# Substitutions at the interface of a minibinder and RsmD

The target is the 16S rRNA (guanine(966)-N(2))-methyltransferase RsmD from Marinococcus: MRVIAGELKGRRLKAVPGHGTRPTSDKVKEALFHKLGPFFSEEETVLDLFAGTGNLGIEALSRGCSSAVFVDKAQNAVKTVRTNIDAFALGARTEVYRSEASKALDRLAARGRQFDLIFFDPPYAEEKAEQLVGKILDCSMLKEEGILVWEHAAAKSAAFDERLSIFAEKNYGDTTLTILQLKGGAKNGE

The starting design is a 64-residue minibinder: MDLIQALLSDPNLFNSVRVARRAKRHGEMSKEEKIRILENLLYYYGDDPAIRERIERALEEVRQ

In silico complex, binder last:
Amino acid sequence: MRVIAGELKGRRLKAVPGHGTRPTSDKVKEALFHKLGPFFSEEETVLDLFAGTGNLGIEALSRGCSSAVFVDKAQNAVKTVRTNIDAFALGARTEVYRSEASKALDRLAARGRQFDLIFFDPPYAEEKAEQLVGKILDCSMLKEEGILVWEHAAAKSAAFDERLSIFAEKNYGDTTLTILQLKGGAKNGE
Amino acid sequence: MDLIQALLSDPNLFNSVRVARRAKRHGEMSKEEKIRILENLLYYYGDDPAIRERIERALEEVRQ
Repeated sequence: MRVIAGELKGRRLKAVPGHGTRPTSDKVKEALFHKLGPFFSEEETVLDLFAGTGNLGIEALSRGCSSAVFVDKAQNAVKTVRTNIDAFALGARTEVYRSEASKALDRLAARGRQFDLIFFDPPYAEEKAEQLVGKILDCSMLKEEGILVWEHAAAKSAAFDERLSIFAEKNYGDTTLTILQLKGGAKNGE
Repeated sequence: MDLIQALLSDPNLFNSVRVARRAKRHGEMSKEEKIRILENLLYYYGDDPAIRERIERALEEVRQ
């Protein structure tokens, strides 16, 4: 798996050994970032919730985002993200937390953190995924022009929060990536 | 509509969140910001000769 474009183009990401989460393929990541960006401004910030290898958050940094926060519950995922961050000299632009997503969101909200781009790849059977999205929106953690990217099972009929609208959706076998934004763009979800 | 506005607003060339937003904000961007955006578009899309030509013409217009 590699960084596709930007300042880290071609750099190889270390995979998580024995990890149950499958990282986004290079083709899927390329298609996703073509739709998101393809590049970002230096003021844009990222939350990679359920980070895994940090694949998506690191790609966003390579394409111009100023900073990224990585959250994962699994120790081997956090070690892998930190290894990749160190290898790419991204330490000054990153924060890494070993935490449950709900607890991490509470802590970030208490600090008034807001993000331009949120990657949301909960475990396949995460029944509380909609509650986590609700929390993100209730705490205004997604900026008014921000984008939430939700990776979910293609068979899942996800009910998206009414404050969100679909910008784009792409199916890749059993997985769907849904690109979501606040309704009205310039208005907070109400 | 000038060349940069026409380029940024063409959904057949670009279909991305950030390009669409830049098209909406075109009148609010400085000359330097417009150049940076066009140079980035050239980096990411410049392999297509038709797209490259349009970006280069927009760069010439902005740099005047």

The site centres on target residues His34 to Glu44, where a helix runs into a loop bearing Pro38, Phe39 and Phe40. Nearby, the target presents hydrophobic Ile147 and Phe167 and acidic Asp116 and Glu145. The binder meets this surface with helix 2, the loop before it, and helix 3.

All structures and binding effects described here are inferred by computation, not measured. Each trial makes substitutions in the best binder so far, called the parent, and is compared with it.

## Helices 2 and 3 across the site

Trial 1, Val17Trp + Arg36Tyr, gives a large predicted loss. In the parent, Val17 on helix 2 rests against target Ile147 and Phe167, while Arg36 on helix 3 only grazes target Phe40. The variant cannot be placed reliably, so its contacts offer no explanation.

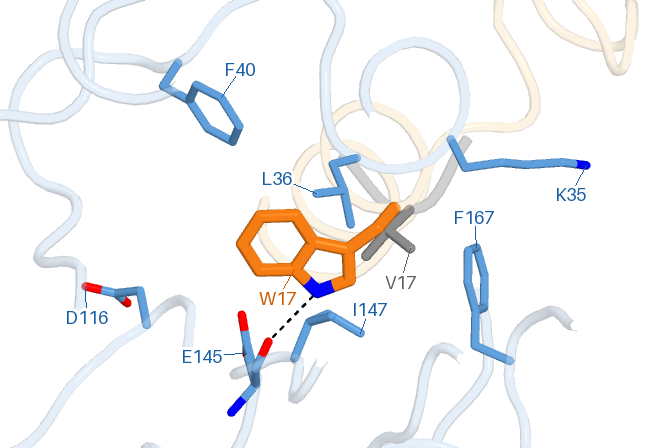
Val17Trp near target Lys35, Ile147 and Phe167, with the old side chain gray, the new one orange and target residues blue. Here and below, any dashes link polar atoms that lie close in one sampled model; some don't hold up in repeat predictions, and the text doesn't count them.

With Arg18Leu + Tyr45Pro in trial 2, computed binding goes down sharply. Binder Arg18 forms a salt bridge with target Glu44, and binder Tyr45 lies against target His34 and Pro38. No dependable complex emerges. Proline may disturb helix 3 as well as removing the ring, but its effect is not isolated.

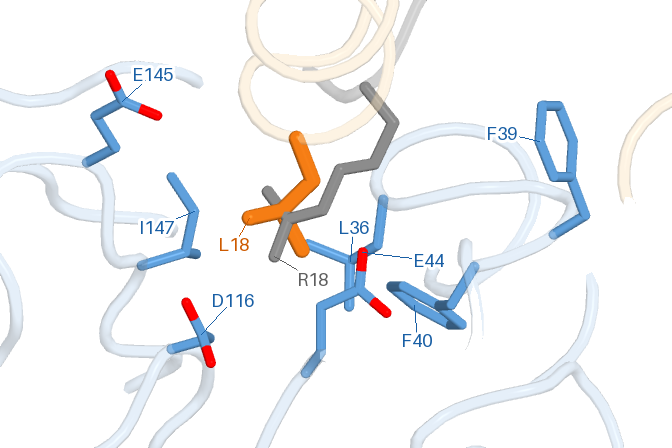
Arg18Leu near target Leu36, Phe40 and Glu44.

Trial 3 tests Arg18Asn + Asn40Met and yields a predicted loss. Neutral asparagine cannot keep the salt bridge to target Glu44, and methionine replaces a side chain that meets target Phe39. The variant's position is uncertain, leaving the cause open.

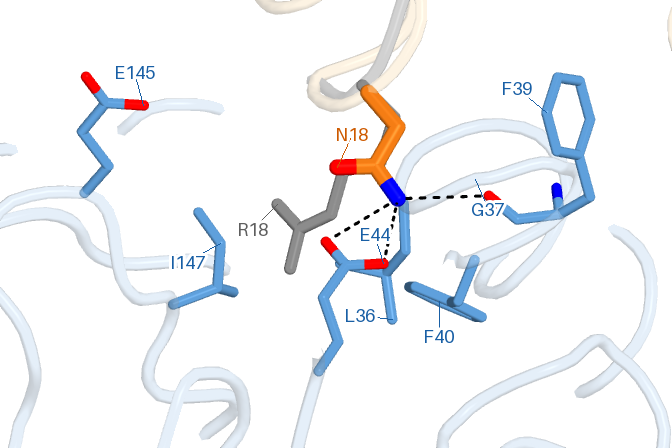
Arg18Asn near target Gly37, Phe40 and Glu44.

Arg22Trp + Tyr44Phe lowers computed binding in trial 4. Both parent residues touch target Phe39, and binder Tyr44 also reaches target Ala5 and Pro38. Without a trustworthy arrangement for the variant, the added bulk, lost charge and lost hydroxyl cannot be weighed separately.

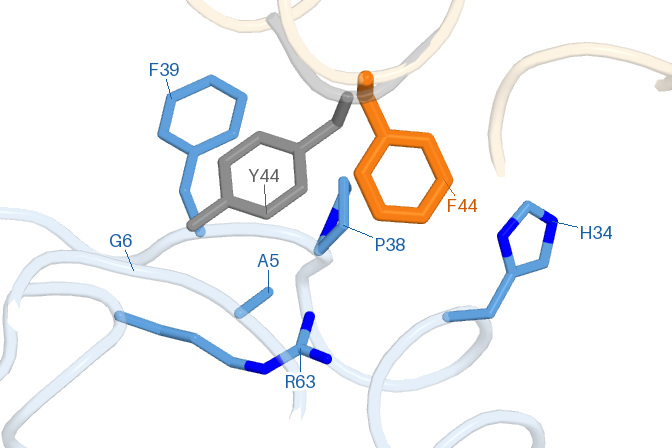
Tyr44Phe overlaid on the parent's pose, near target Ala5, Pro38 and Phe39.

In trial 5, Arg21Leu + Leu41Asp brings a large predicted loss. Binder Arg21 hydrogen-bonds to target Gln181 and the Glu145 backbone, which a leucine side chain cannot do. Aspartate puts a charge where binder Leu41 meets the ring of target Phe39. Either change could be costly, though the new geometry is unresolved.

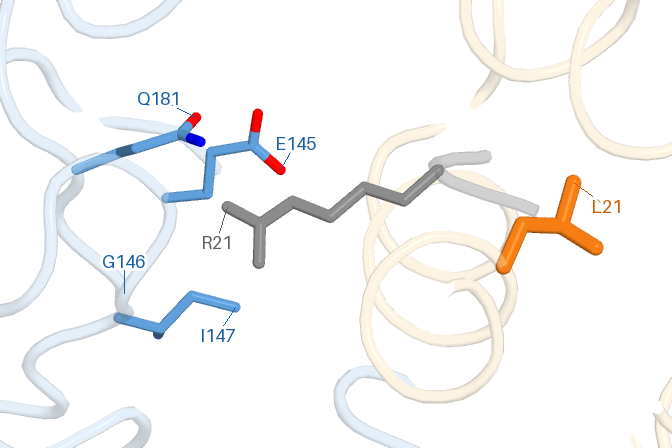
Arg21Leu near target Glu145, Ile147 and Gln181.

Trial 6, Val17Trp + Arg18Phe, produces a predicted gain and becomes the parent. Both positions keep their backbone hydrogen bonds to target Lys35 and Leu36. Binder Trp17 retains valine's contacts, extends to target Leu36, Phe40, Asp116 and Leu117, and hydrogen-bonds to the target Glu145 backbone. Binder Phe18 gives up the salt bridge but adds packing against target Phe39 and Ser41.

The binder also shifts, letting its Arg22 hydrogen-bond to target Ser41 and pair with target Glu43 and Glu44. Broader coverage of a largely nonpolar surface plausibly contributes. Trp17 was also present in trial 1, so the credit belongs to the combination.

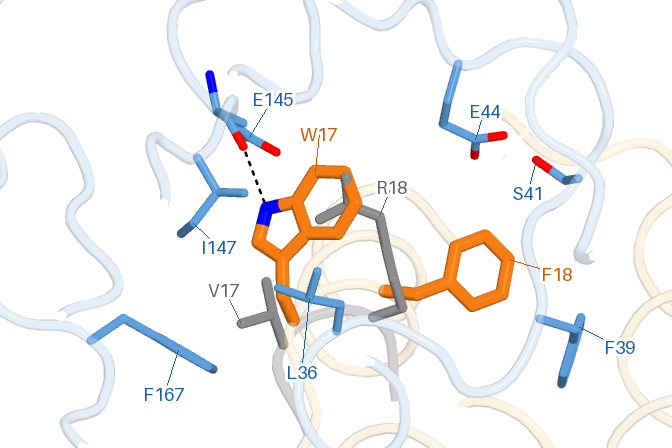
Val17Trp + Arg18Phe near target Leu36, Phe39, Ile147 and Phe167.

Glu33Asp + Leu41Asp, in trial 7, sends computed binding far down. Binder position 33 stays acidic where the parent already approaches the like charge of target Glu43. The variant has no well-defined placement, but Leu41Asp recurs from trial 5, suggesting that a carboxylate suits target Phe39 poorly.

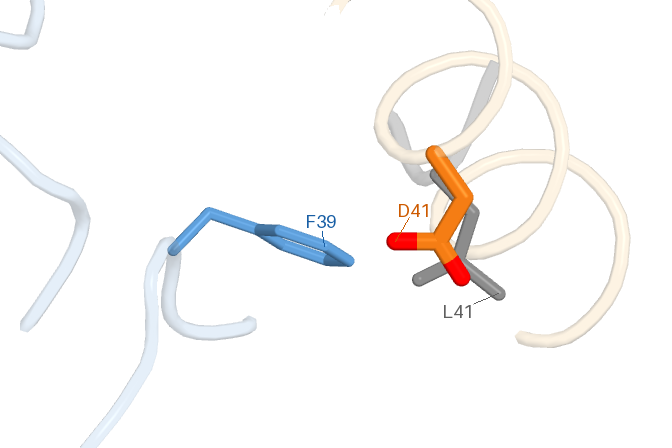
Leu41Asp overlaid on the parent's pose, beside target Phe39.

For Trp17Tyr + Phe18Asn in trial 8, the result is a predicted loss. Binder Tyr17 hydrogen-bonds to the backbone of target Glu145 and Gly146 but no longer reaches target Phe40, Asp116 or Leu117. Binder Asn18 trades packing on target Phe39 and Ser41 for a hydrogen bond to the Phe39 backbone. The added polar contacts apparently do not replace the lost ring surface.

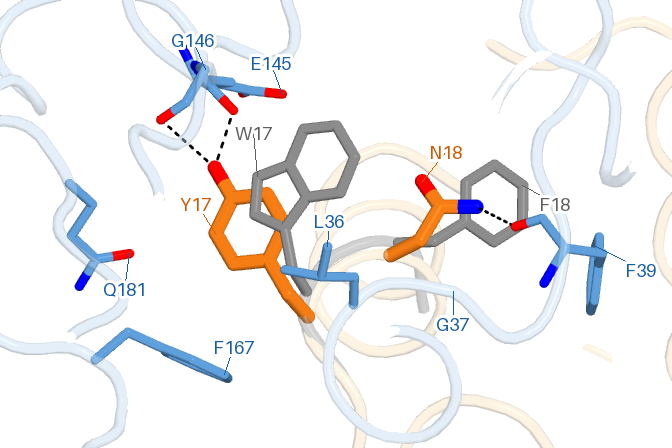
Trp17Tyr + Phe18Asn near target Leu36, Phe39, Glu145 and Gly146.

## Around target Lys35, Pro38 and Glu145

Trial 9 combines Asn15Val + Trp17Gly, for a large predicted loss. Valine cannot make the side-chain hydrogen bond from the binder's loop to target Lys35, and glycine removes the whole indole while favouring a helix less. Both are plausible costs, although the variant's contacts are unknown.

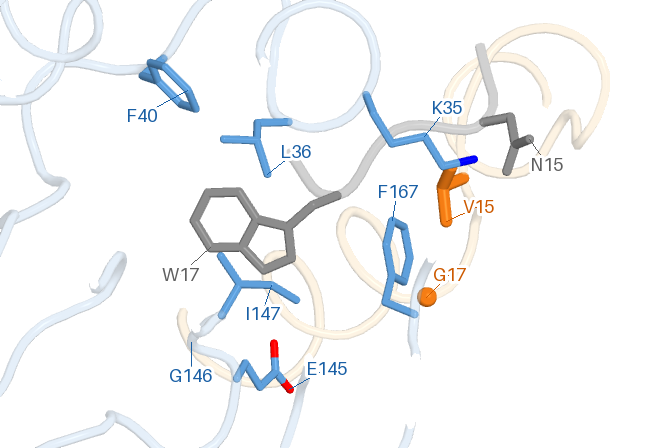
Asn15Val + Trp17Gly overlaid on the parent's pose, near target Lys35, Ile147 and Phe167.

After Lys24Tyr + Tyr44Trp in trial 10, computed binding drops steeply. The parent's Lys24, on helix 2, only brushes target Glu145, while its Tyr44 sits against target Pro38 and Phe39. Tryptophan may be too bulky there, but the modelled complex is too uncertain to confirm this.

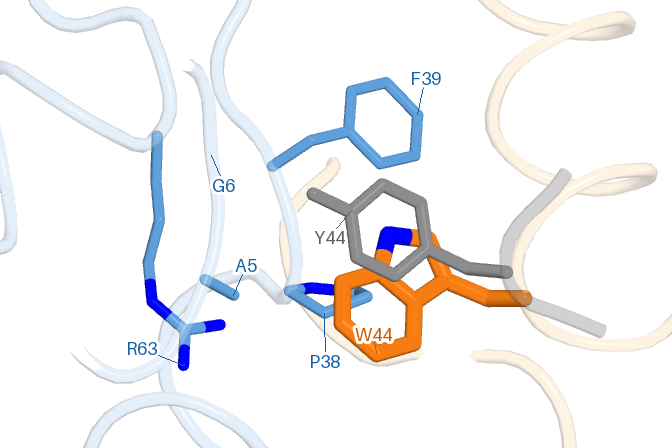
Tyr44Trp overlaid on the parent's pose, near target Ala5, Pro38 and Phe39.

With Asn15Asp + Lys24Arg in trial 11, computed binding goes up, and both substitutions are kept. Binder Asp15 turns the side-chain hydrogen bond with target Lys35 into a salt bridge. The longer Arg24 forms a salt bridge with target Glu145, against which binder Arg21 now also packs. Better charge pairing is the likely reason, though neither substitution is tested alone.

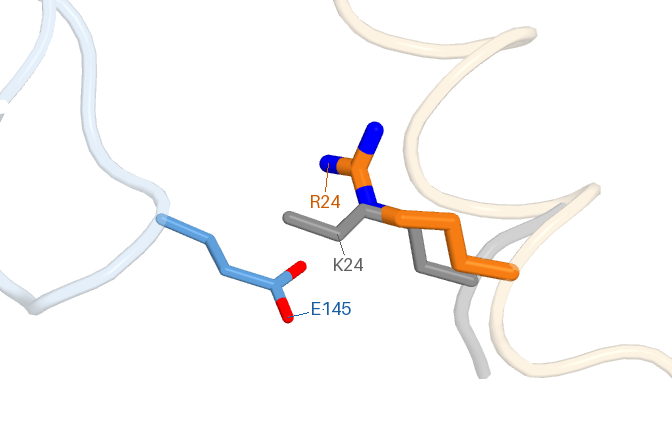
Lys24Arg beside target Glu145.

## The target's Phe39 loop and neighbouring acids

Trial 12 introduces Arg22Gln + Arg36Tyr, a predicted gain that sets the new parent. Binder Gln22 loses arginine's links to target Ser41, Glu43 and Glu44 and makes no lasting contact. Binder Arg21 switches a salt bridge from target Glu44 to Glu145. Where Arg36 hardly reached the target, Tyr36 lies along target Phe39 to Glu42 and hydrogen-bonds to the Phe40 backbone, which may outweigh the lost charge pairs.

Trp17 and Tyr36, the pair from trial 1, are now together in the parent. Their value appears to depend on the surrounding residues, perhaps through the shift seen in trial 6.

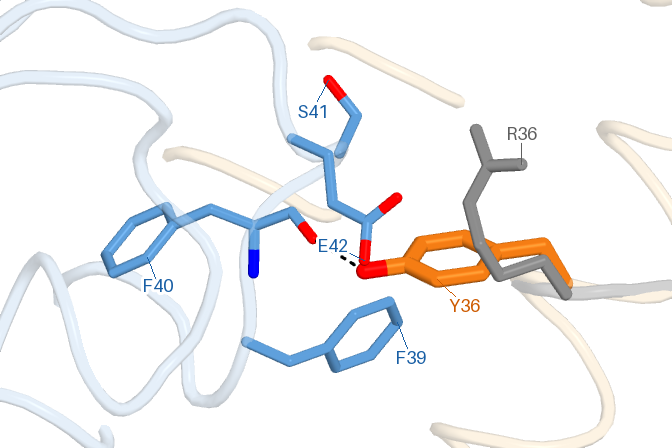
Arg36Tyr near target Phe39, Phe40, Ser41 and Glu42.

Arg21Gln + Tyr36Trp takes computed binding down in trial 13. Binder Gln21 hydrogen-bonds to target Glu145 but forfeits the salt bridges to it and to target Asp116. Binder Trp36 covers the same loop residues as tyrosine without the backbone hydrogen bond, and binder Tyr44 leaves target Ala5. Weaker polar pairing at either substituted position could be responsible.

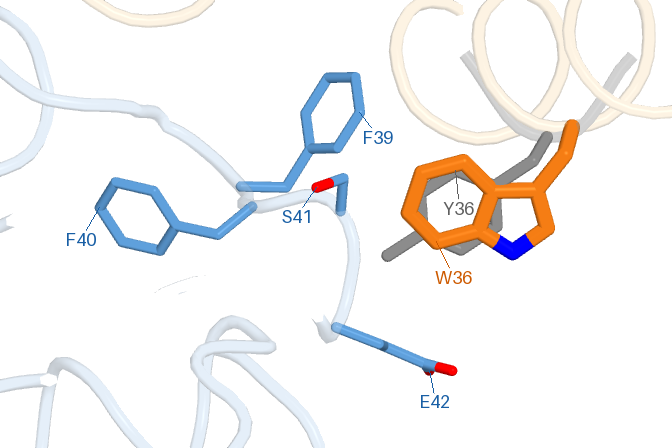
Tyr36Trp near target Phe39, Phe40, Ser41 and Glu42.

In trial 14, Asn40Tyr + Leu41Trp causes a large predicted loss. Both parent residues already sit against target Phe39, so adjacent large rings may crowd it. This remains a guess, since the variant settles into no convincing position.

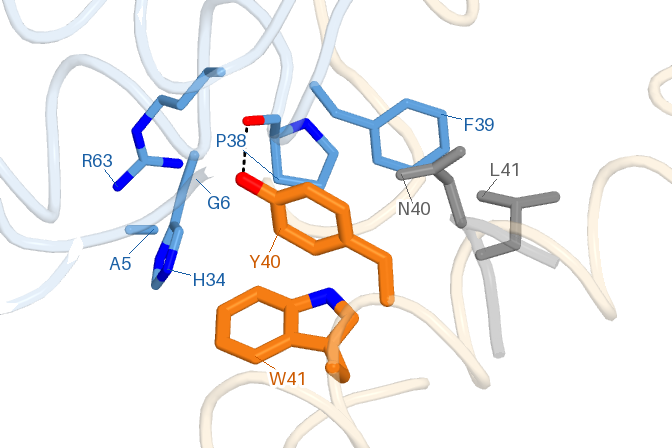
Asn40Tyr + Leu41Trp near target His34, Pro38 and Phe39.

Trial 15 makes Phe18Trp + Arg24Val, and computed binding falls sharply. Binder Trp18 keeps phenylalanine's contacts and adds a hydrogen bond to target Glu44, whereas Val24 has no persistent partner. The lost salt bridge to target Glu145 is the most visible cost, although a penalty from the larger ring cannot be excluded.

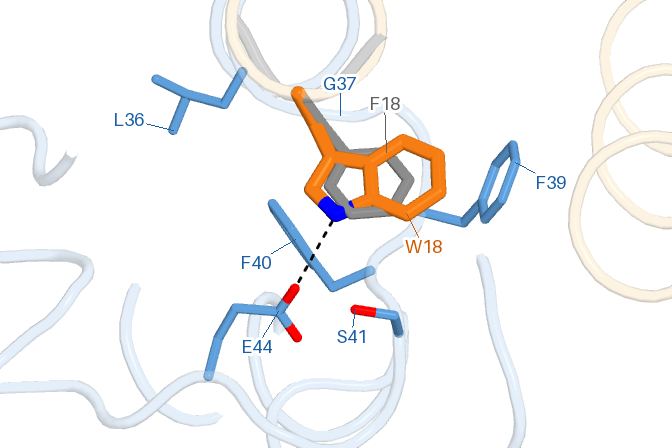
Phe18Trp near target Phe39, Phe40 and Glu44.

Leu41Phe + Tyr44Phe gives a predicted loss in trial 16. Both new rings touch the same target residues as their predecessors, and binder Trp17 regains contact with target Asp116. The contacts do not explain this result.

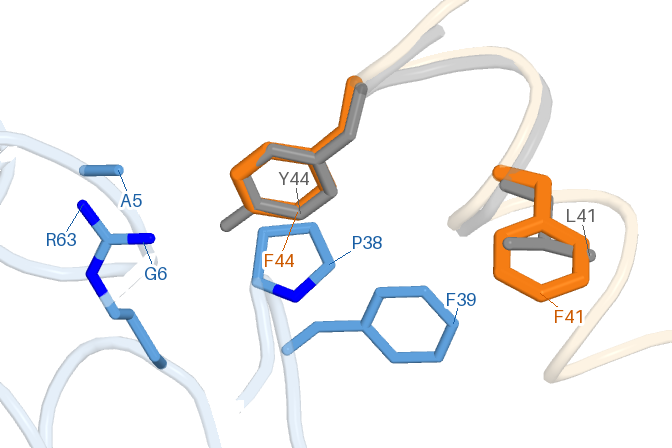
Leu41Phe + Tyr44Phe near target Ala5, Pro38 and Phe39.

With Val19Ile + Arg21Met in trial 17, computed binding goes down greatly. Binder Val19 only skims target Gly37, while Arg21 pairs with target Asp116 and Glu145. The variant's placement is unreliable, but every trial that removes the charge at position 21 fares worse, suggesting that it matters.

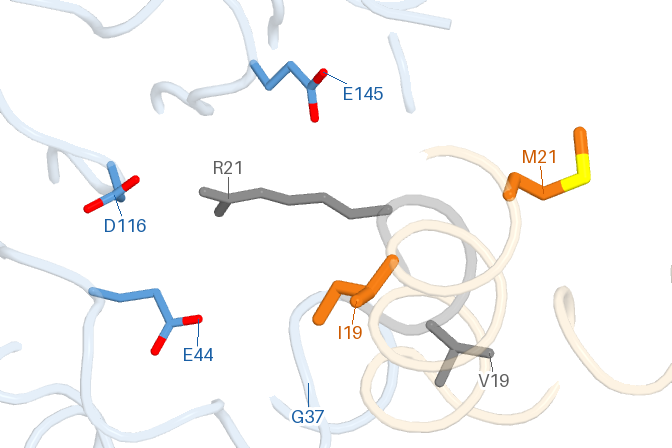
Val19Ile + Arg21Met overlaid on the parent's pose, near target Gly37, Asp116 and Glu145.

## The whole interface

The best design comes from trial 12 and shows a large predicted gain over the start. It carries Asn15Asp + Val17Trp + Arg18Phe + Arg22Gln + Lys24Arg + Arg36Tyr, and its interface is modelled with confidence.

Its sequence is: MDLIQALLSDPNLFDSWFVARQARRHGEMSKEEKIYILENLLYYYGDDPAIRERIERALEEVRQ

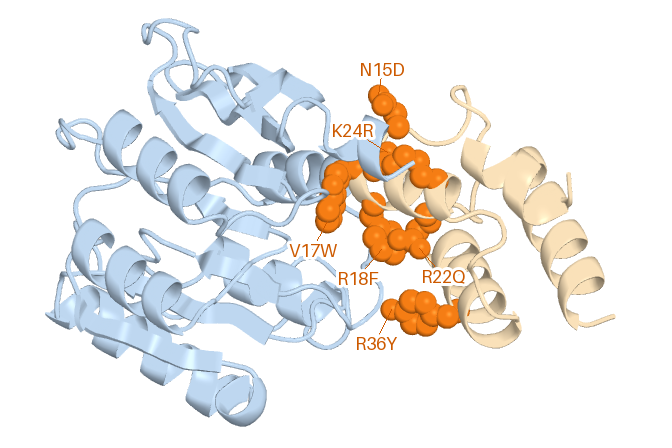
The final complex, with the target pale blue, the binder pale orange and side chains that differ from the start as orange spheres.

The predictions favor an aromatic core flanked by complementary charges. Binder Trp17 covers target Leu36, Phe40, Leu117, Ile147 and Phe167, while binder Phe18 and Tyr36 line the target's Phe39 loop. Each also hydrogen-bonds to the target backbone. Around them, the favored binder has an acid at position 15 for target Lys35, and arginines at 21 and 24 for the target's Asp116 and Glu145 patch.

On helix 3, the predictions favor keeping Asn40, Leu41, Tyr44 and Tyr45 around target Pro38 and Phe39. They disfavor designs that shrink the aromatic pair at 17 and 18, neutralize 21 or 24, put an acid at 41, enlarge 40, 41 or 44, or place proline at 45. Because every substitution was tested with a partner, these preferences apply most safely in combination.